Interviewer: The target is a DUF2442 domain-containing protein from Streptomyces: MVDLIHLSDGDNSFRVRVLGRRMPGVLPLHDLFDAEVLIESGFVSGRLDLGLYPDDLDGWSRALDVLAAGGDVRWPDDDRSPEIRVQALDREHETPTVRVEDVARSGISVSIPLSLEDGWIHDQRKRLRLVRRKWPSEVLKTSPGAYEWRR

The starting nanobody, numbered sequentially along its chain, is: DVQLVESGGGLVQPGGSLRLSCAASGRTYSFLVEGWFRQAPGKEREFIGAITWSGKRTYYAVSEKGRFTISRDNSKNTLYLQMNSLRPEDTAVYYCAATTLGQKYSPDSPFDYWGQGTLVTVSS

Here is the predicted structure of the unmutated complex.
């Protein structure tokens, strides 16, 4: 398993951990991953199951570009549960914040401020490369709804 | 737990259309994907396609080339398979299936839950 996302400041942490392929060998679903959201602090500890669909890693790459430009993101950016939002900070507060909401089940949300060091976005890009190396894409989308094995 | 119940099978003439339904109950909020399979007599079970829990992404086996459409109605927890331009070769028992978050992968059955099946007969 590999942490796709790991944001920590020593007091609070937020992780998205990729556990592995959920349905290996089922052609259009082969690049679907089981993952988990992990929240830890001296006050709150939580875990939620997260599914990652084949396009979600590319979506995270785009989200990191938005964060690097000082924007805020929701990723994954569909109506999925849990809902994850990352606010890149401006200088006013100097603290990125992650919000996680268990929309489909409990309705509970947690907002986690994180006093991250410079280069934290670069660290996430490095993690994304590690995930892609460990589980390289093995399926090509040839047209809407059509798939084949990458040679 | 989760239960899946198919309906809408029956006899249809070649070139006809049929819409199958799969009603789901239980922990449906934990679904990752739902899918349709079919099994003709003497053949292995064949993947038709799947849809994400949100309904926003669909995945189809290459062999179905545009004749079948998967959709769901989230307000009814119901999965649909619209089948058009039916052929005698489409005669089979049709099954819906679901994979949920947190379930362990099984190489024998990649889907965790299965319906009982509904028979579709396409007769010339």

Designer: Every structure and binding outcome here comes from prediction, and none from measurement.

Interviewer: What does K104Q do in the binder's CDR3?

Designer: Predicted binding is about the same, so the starting design remains the parent. Lysine and glutamine both only graze target Arg22, which suggests the charge matters little in this pose. Elsewhere, binder Tyr60 loses its contact with target Gly145.

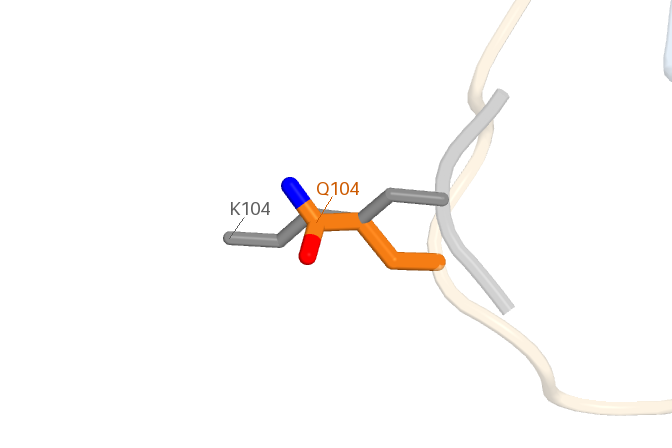
The K104Q site, with the old side chain gray and the new one orange; target residues, blue in close-ups, are too distant to appear here. These views use one predicted model apiece and draw its polar contacts as dashes; the discussion ignores those that don't recur across predictions.

Interviewer: And Y105P, next door?

Designer: That is a predicted gain, and it becomes the parent. Binder Tyr105 rests against target Pro24, whereas the proline meets target Arg22 and Met23. Its compact, rigid ring may suit this loop better, although the whole pose shifts and contacts change in CDR1 and CDR2 too.

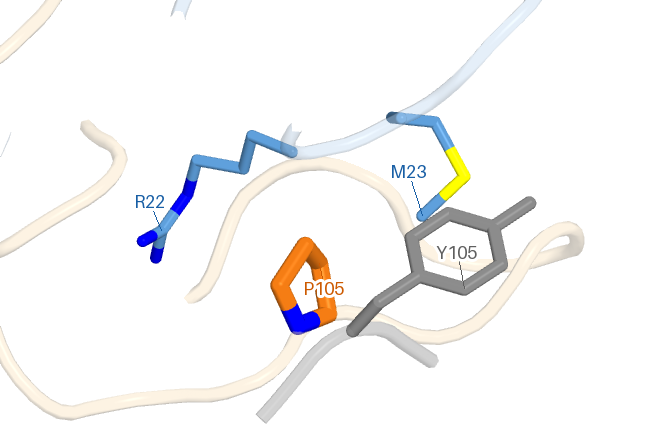
Y105P beside target Arg22 and Met23, with the old binder laid onto the new pose.

Interviewer: How does W53Y fare in CDR2?

Designer: The modelled interaction is essentially unchanged, and the parent stays. The tryptophan only brushes target Tyr53, Asp79 and Arg80, and the tyrosine brushes just target Tyr53. Neither ring appears to contribute much in this setting.

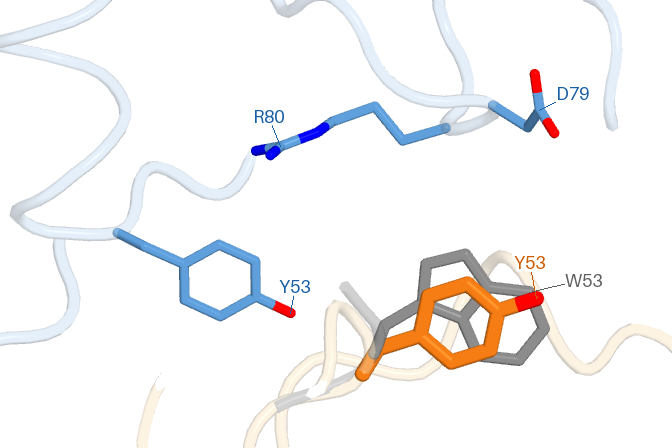
W53Y near target Tyr53, Asp79 and Arg80.

Interviewer: What about Y59I+G102F?

Designer: Predicted binding holds level, so neither edit is kept. In CDR2, isoleucine retains the tyrosine's contacts with target Leu27 and Pro28 but no longer reaches Val139 or Tyr147. In CDR3, the phenylalanine adds packing against target Ala104 and Arg105. These effects may offset each other.

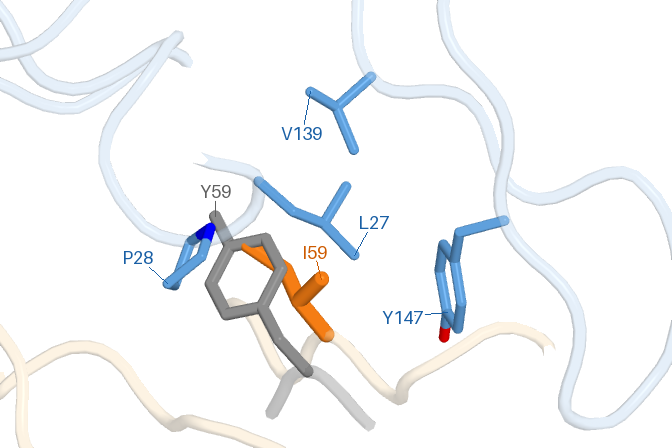
Y59I with target Leu27, Pro28, Val139 and Tyr147.

Interviewer: What happens with T58H+P105D+P110L?

Designer: Predicted binding is weaker, and the variant is dropped. The pose shifts, and neither His58 nor Asp105 of the binder holds a consistent contact, although its Leu110 settles against target Met23. Losing the packing of binder Pro105 against target Arg22 and Met23 is a plausible cost, but the edits cannot be separated.

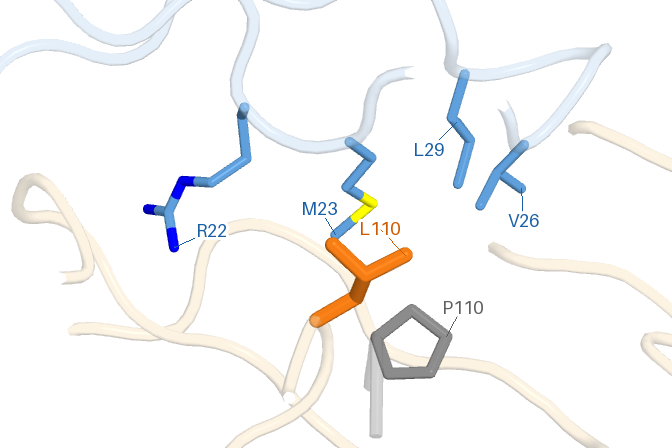
P110L among target Arg22, Met23, Val26 and Leu29.

Interviewer: And L101F alone, in CDR3?

Designer: It is computed to be unfavorable, so leucine stays. Binder Leu101 lies against Asp49 and Leu50 on a target strand, while phenylalanine keeps only Asp49. A salt bridge from binder Lys104 to target Asp34 also disappears. The branched side chain probably fits here better than a broad, flat ring.

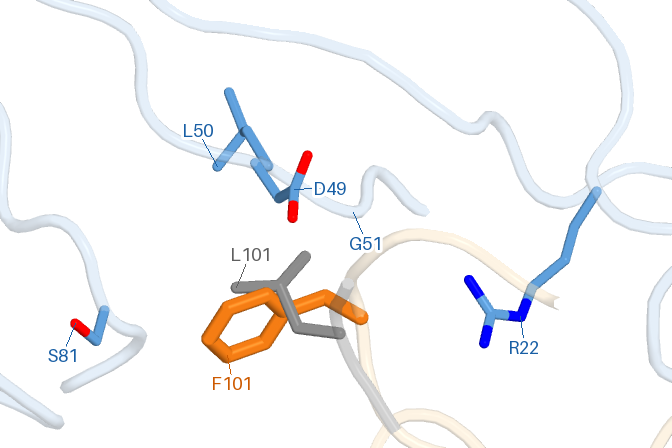
L101F with target Arg22, Asp49, Leu50, Gly51 and Ser81.

Interviewer: Where does Y29S+G102Y lead?

Designer: The modelled interaction gets stronger, and both edits carry forward. In CDR1, serine trades the tyrosine's packing against target Ala104 for light contacts around target Ser81 and its neighbors. Binder Tyr102 lies against target Arg105, offering a surface that glycine lacks. Either edit, or both, could account for the result.

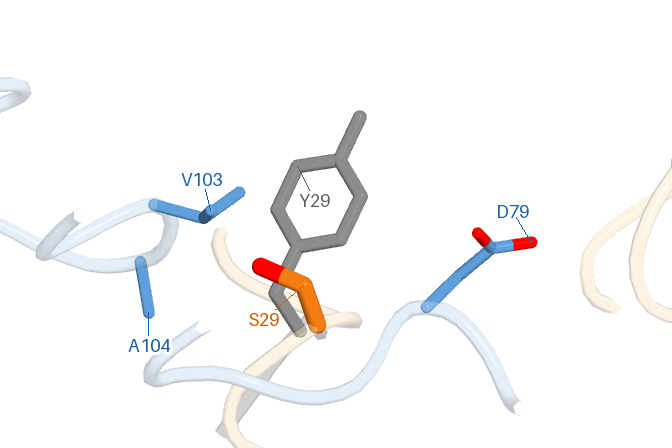
Y29S near target Asp79, Val103 and Ala104.

Interviewer: How does V33A+T58S compare with that parent?

Designer: There is no clear predicted change, and the parent is retained. Shrinking binder Val33 in CDR1 gives up packing against target Leu29 and Tyr53, while other contacts rearrange. Serine at binder position 58 keeps the threonine's hydrogen bonds to target Gly145 and Tyr147. These join backbone to backbone, so they apparently do not need threonine's methyl group.

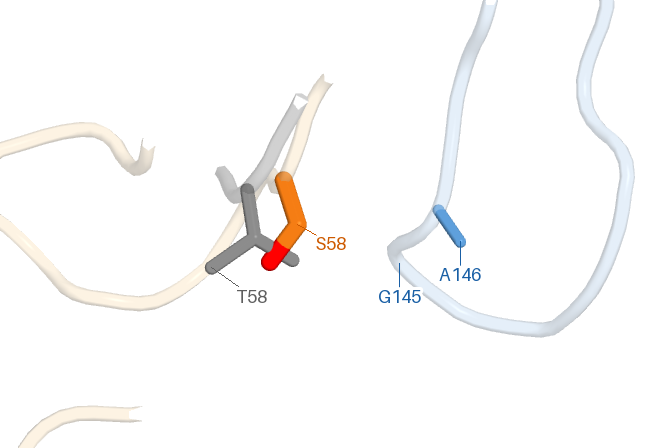
T58S beside target Gly145 and Ala146.

Interviewer: What comes of L32T+Y102F+P105Y?

Designer: It gives a large predicted loss and is set aside. Binder Thr32 keeps contact with target Leu32 but loses target Gly51, and binder Phe102 still meets target Arg105. Binder Tyr105 finds no stable partner in place of the proline's contacts with target Arg22 and Met23. That fits the earlier preference for proline, though the other edits may contribute.

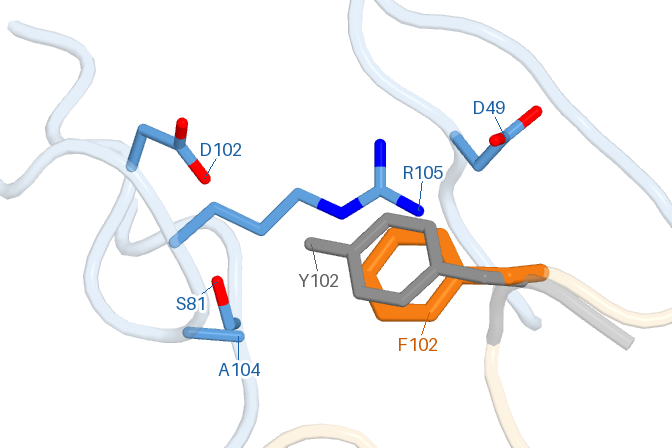
Y102F with target Asp49, Ser81, Asp102, Ala104 and Arg105.

Interviewer: And W53Y+T99D+Y102G?

Designer: This variant is computed to be favorable and becomes the parent. In CDR3, Asp99 replaces threonine's hydrogen bond to target Arg22 with a salt bridge and also contacts target Met23. Binder Tyr53 keeps the packing against target Arg80 and adds a backbone hydrogen bond to target Tyr53, while binder Gly102 largely lets go of target Arg105. Charge pairing is an attractive explanation, since W53Y alone was neutral in an earlier parent, but no variant isolates T99D.

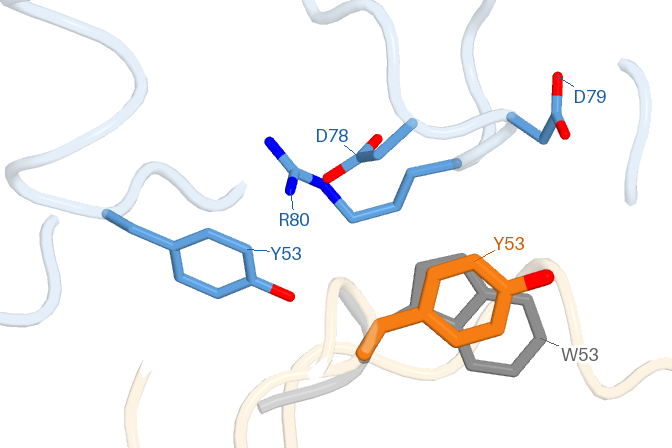
W53Y with target Tyr53, Asp78, Asp79 and Arg80.

Interviewer: What does Y53H+T58N+Y59P do to CDR2?

Designer: Predicted binding is far weaker, so the parent stands. The variant has no reliable placement on the target, leaving its contacts unknown. In the parent, binder Tyr53 meets target Arg80, binder Thr58 pairs with the target backbone, and binder Tyr59 hydrogen-bonds to target Asp31 amid Leu29, Val139 and Tyr147. Proline could both remove that aromatic packing and distort the neighboring backbone, but its share is uncertain.

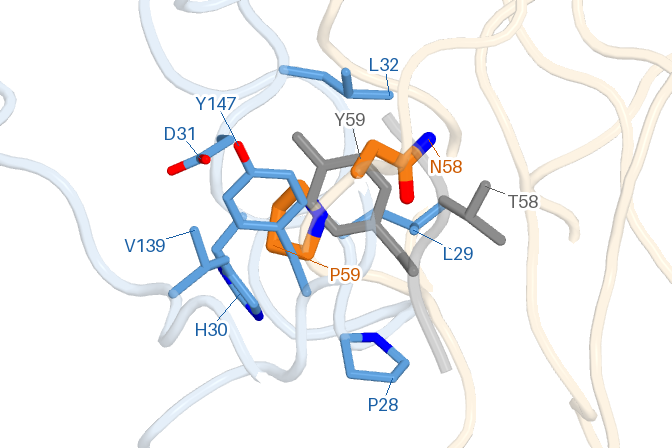
Y59P and T58N laid onto the parent's pose, near target Leu29, Asp31, Val139 and Tyr147.

Interviewer: How about T100V+Q103V in CDR3?

Designer: The modelled interaction gets much weaker, and neither edit is kept. The backbone hydrogen bond at binder position 100 switches from target Arg105 to Arg22, while position 103 keeps its own to Arg22. Farther away, binder Ser29 loses its bond to target Ser81, and binder Tyr53 leaves target Arg80. Replacing polar side chains with valines may reshape the loop and disturb its neighbors.

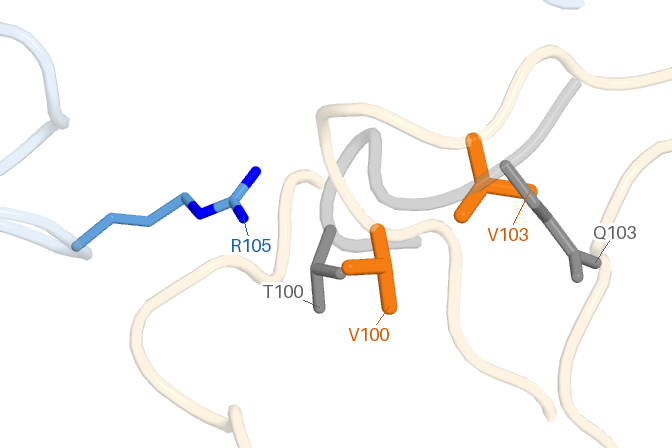
Q103V and T100V with target Arg105.

Interviewer: What is the result for S106M?

Designer: It is computed to be strongly unfavorable, so serine stays. This CDR3 serine only skims target Val26, and methionine makes no lasting contact, so the local contacts do not explain the result. The effect may be indirect, since binder Ser29 and Tyr53 both lose their backbone hydrogen bonds to the target.

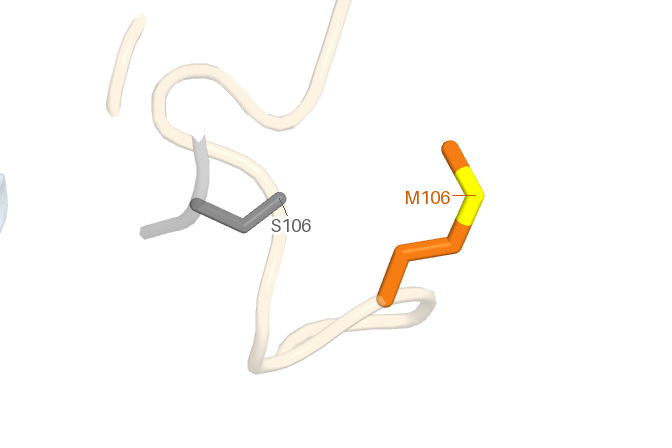
S106M with the old binder laid onto the new pose and no target residue near enough to draw.

Interviewer: And Y53N+F111Y?

Designer: That pair brings a predicted loss and is not carried forward. Binder Asn53 keeps the backbone bond to target Tyr53 but loses the packing against target Arg80. In CDR3, Phe111 sits among target Met23, Leu27 and Leu29, whereas tyrosine instead hydrogen-bonds to the backbone of that Leu27. A hydroxyl may be a poor trade in such a nonpolar patch, though either edit could be responsible.

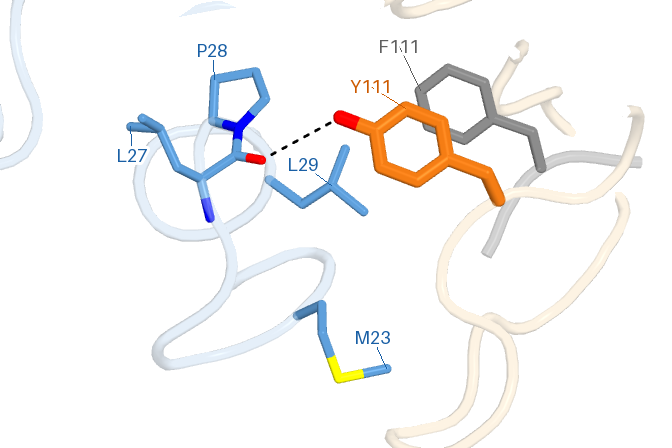
F111Y with target Met23, Leu27, Pro28 and Leu29.

Interviewer: What does the charge reversal R27E do in CDR1?

Designer: Predicted binding hardly moves, and the parent keeps arginine. Binder Arg27 sits near the similarly charged target Arg105, while glutamate rests against target Ala104. Removing the apparent repulsion brings no clear benefit, so it probably costs little.

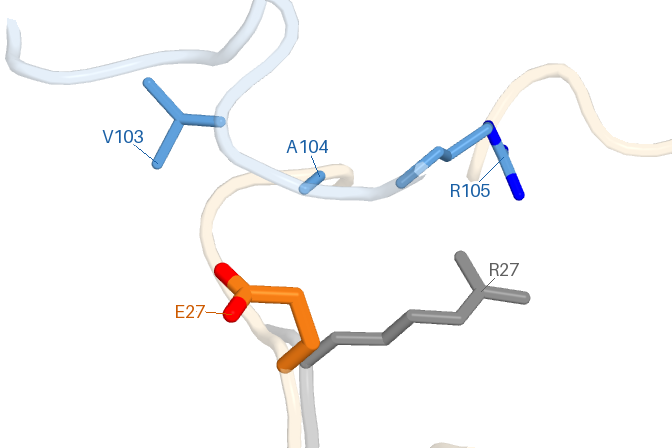
R27E near target Val103, Ala104 and Arg105.

Interviewer: How does S29Y+Y53W+R57S turn out?

Designer: The modelled interaction gets weaker, leaving the parent in place. Binder Arg57 forms salt bridges with target Asp31 and Asp55 and lies against Pro54 and Tyr147; serine keeps only Tyr147. Binder Tyr29 contacts target Ala104 in place of the backbone bond to Ser81, and the ring at binder position 53 moves from target Arg80 to Asp79. The lost charge pairing is a likely cost, but it is not isolated.

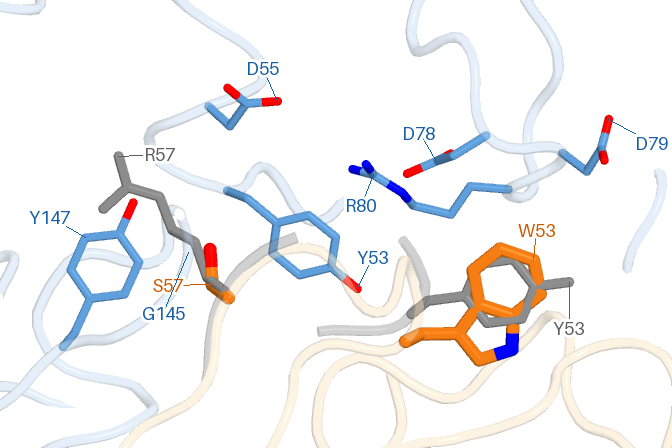
R57S and Y53W with target residues including Tyr53, Asp55, Asp79, Arg80 and Tyr147.

Interviewer: What about S29K?

Designer: Predicted binding is stronger, making this the parent. Lysine keeps the serine's backbone pairing with target Ser81, and nearby binder Arg27 now packs against target Ala104 and Arg105. The lysine shows no new salt bridge, so it may help by changing how CDR1 sits.

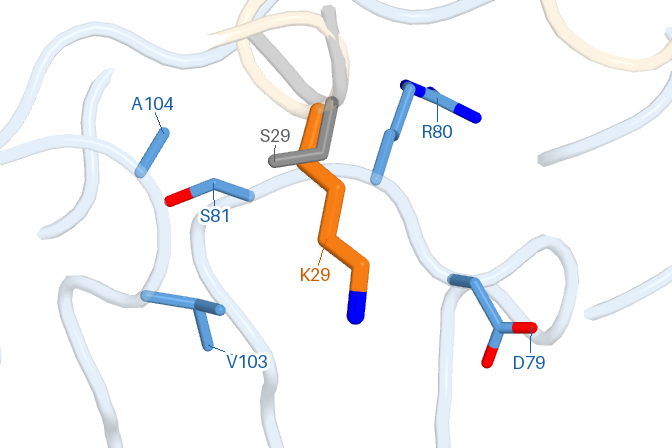
S29K among target Asp79, Arg80, Ser81, Val103 and Ala104.

Interviewer: And D99P?

Designer: The predicted loss is large, and aspartate stays. Binder Asp99 pairs with target Arg22 and touches Met23, whereas the proline variant cannot be placed with confidence. Proline removes the charge and restricts the backbone, and either change could upset CDR3.

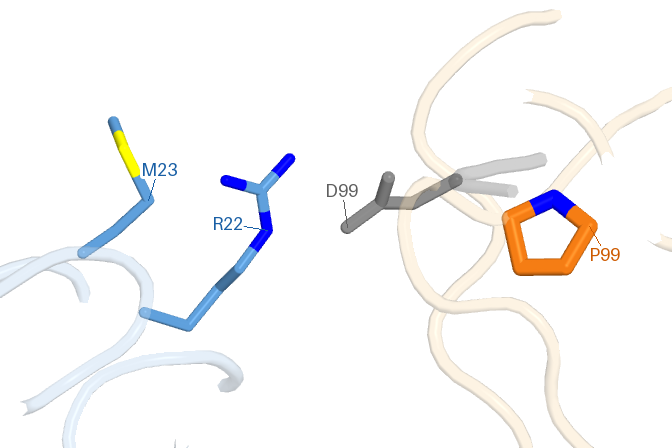
D99P with target Arg22 and Met23.

Interviewer: Which design comes out best overall?

Designer: The one carrying Y29K+W53Y+T99D+Y105P relative to the start, with position 102 back at glycine. Its predicted binding is far stronger than the starting design's, and its interface is modelled with confidence.

Its sequence is: DVQLVESGGGLVQPGGSLRLSCAASGRTKSFLVEGWFRQAPGKEREFIGAITYSGKRTYYAVSEKGRFTISRDNSKNTLYLQMNSLRPEDTAVYYCAADTLGQKPSPDSPFDYWGQGTLVTVSS

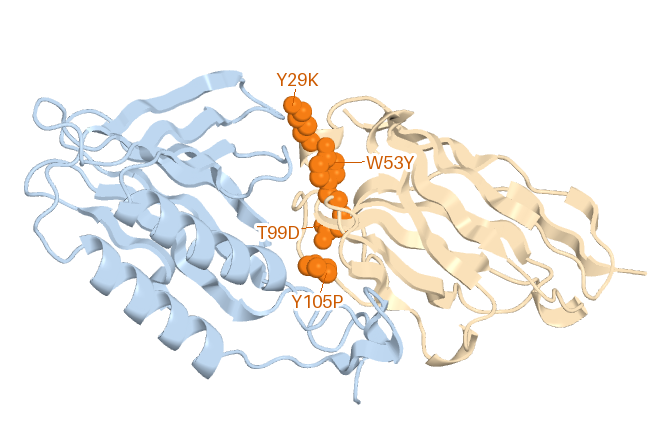
The whole final complex, with the target pale blue, the binder pale orange and the side chains that differ from the start as orange spheres.

Interviewer: What does this target want from a binder?

Designer: In CDR3, the predictions favor an acidic residue at 99 and a compact proline at 105, both against target Arg22 and Met23. They favor leucine at 101 along the strand around target Leu50 and, less certainly, phenylalanine at 111 among target Met23, Leu27 and Leu29.

In CDR2, the favored arrangement has an aromatic ring at 53 against target Arg80, arginine at 57 for target Asp31 and Asp55, and tyrosine at 59 reaching target Asp31 and Tyr147. Threonine or serine at 58 preserves backbone pairing with the target. Most of that evidence comes from combined edits. In CDR1, lysine is preferred to serine at 29, with the backbone bond to target Ser81 intact, and leucine at 32 covers target Gly51 and Tyr53.

The predictions argue against proline at binder position 99, phenylalanine at 101, methionine at 106, and valines at 100 and 103 together. They also disfavor the combinations that replace binder Pro105, remove the charge at 57 or put proline at 59.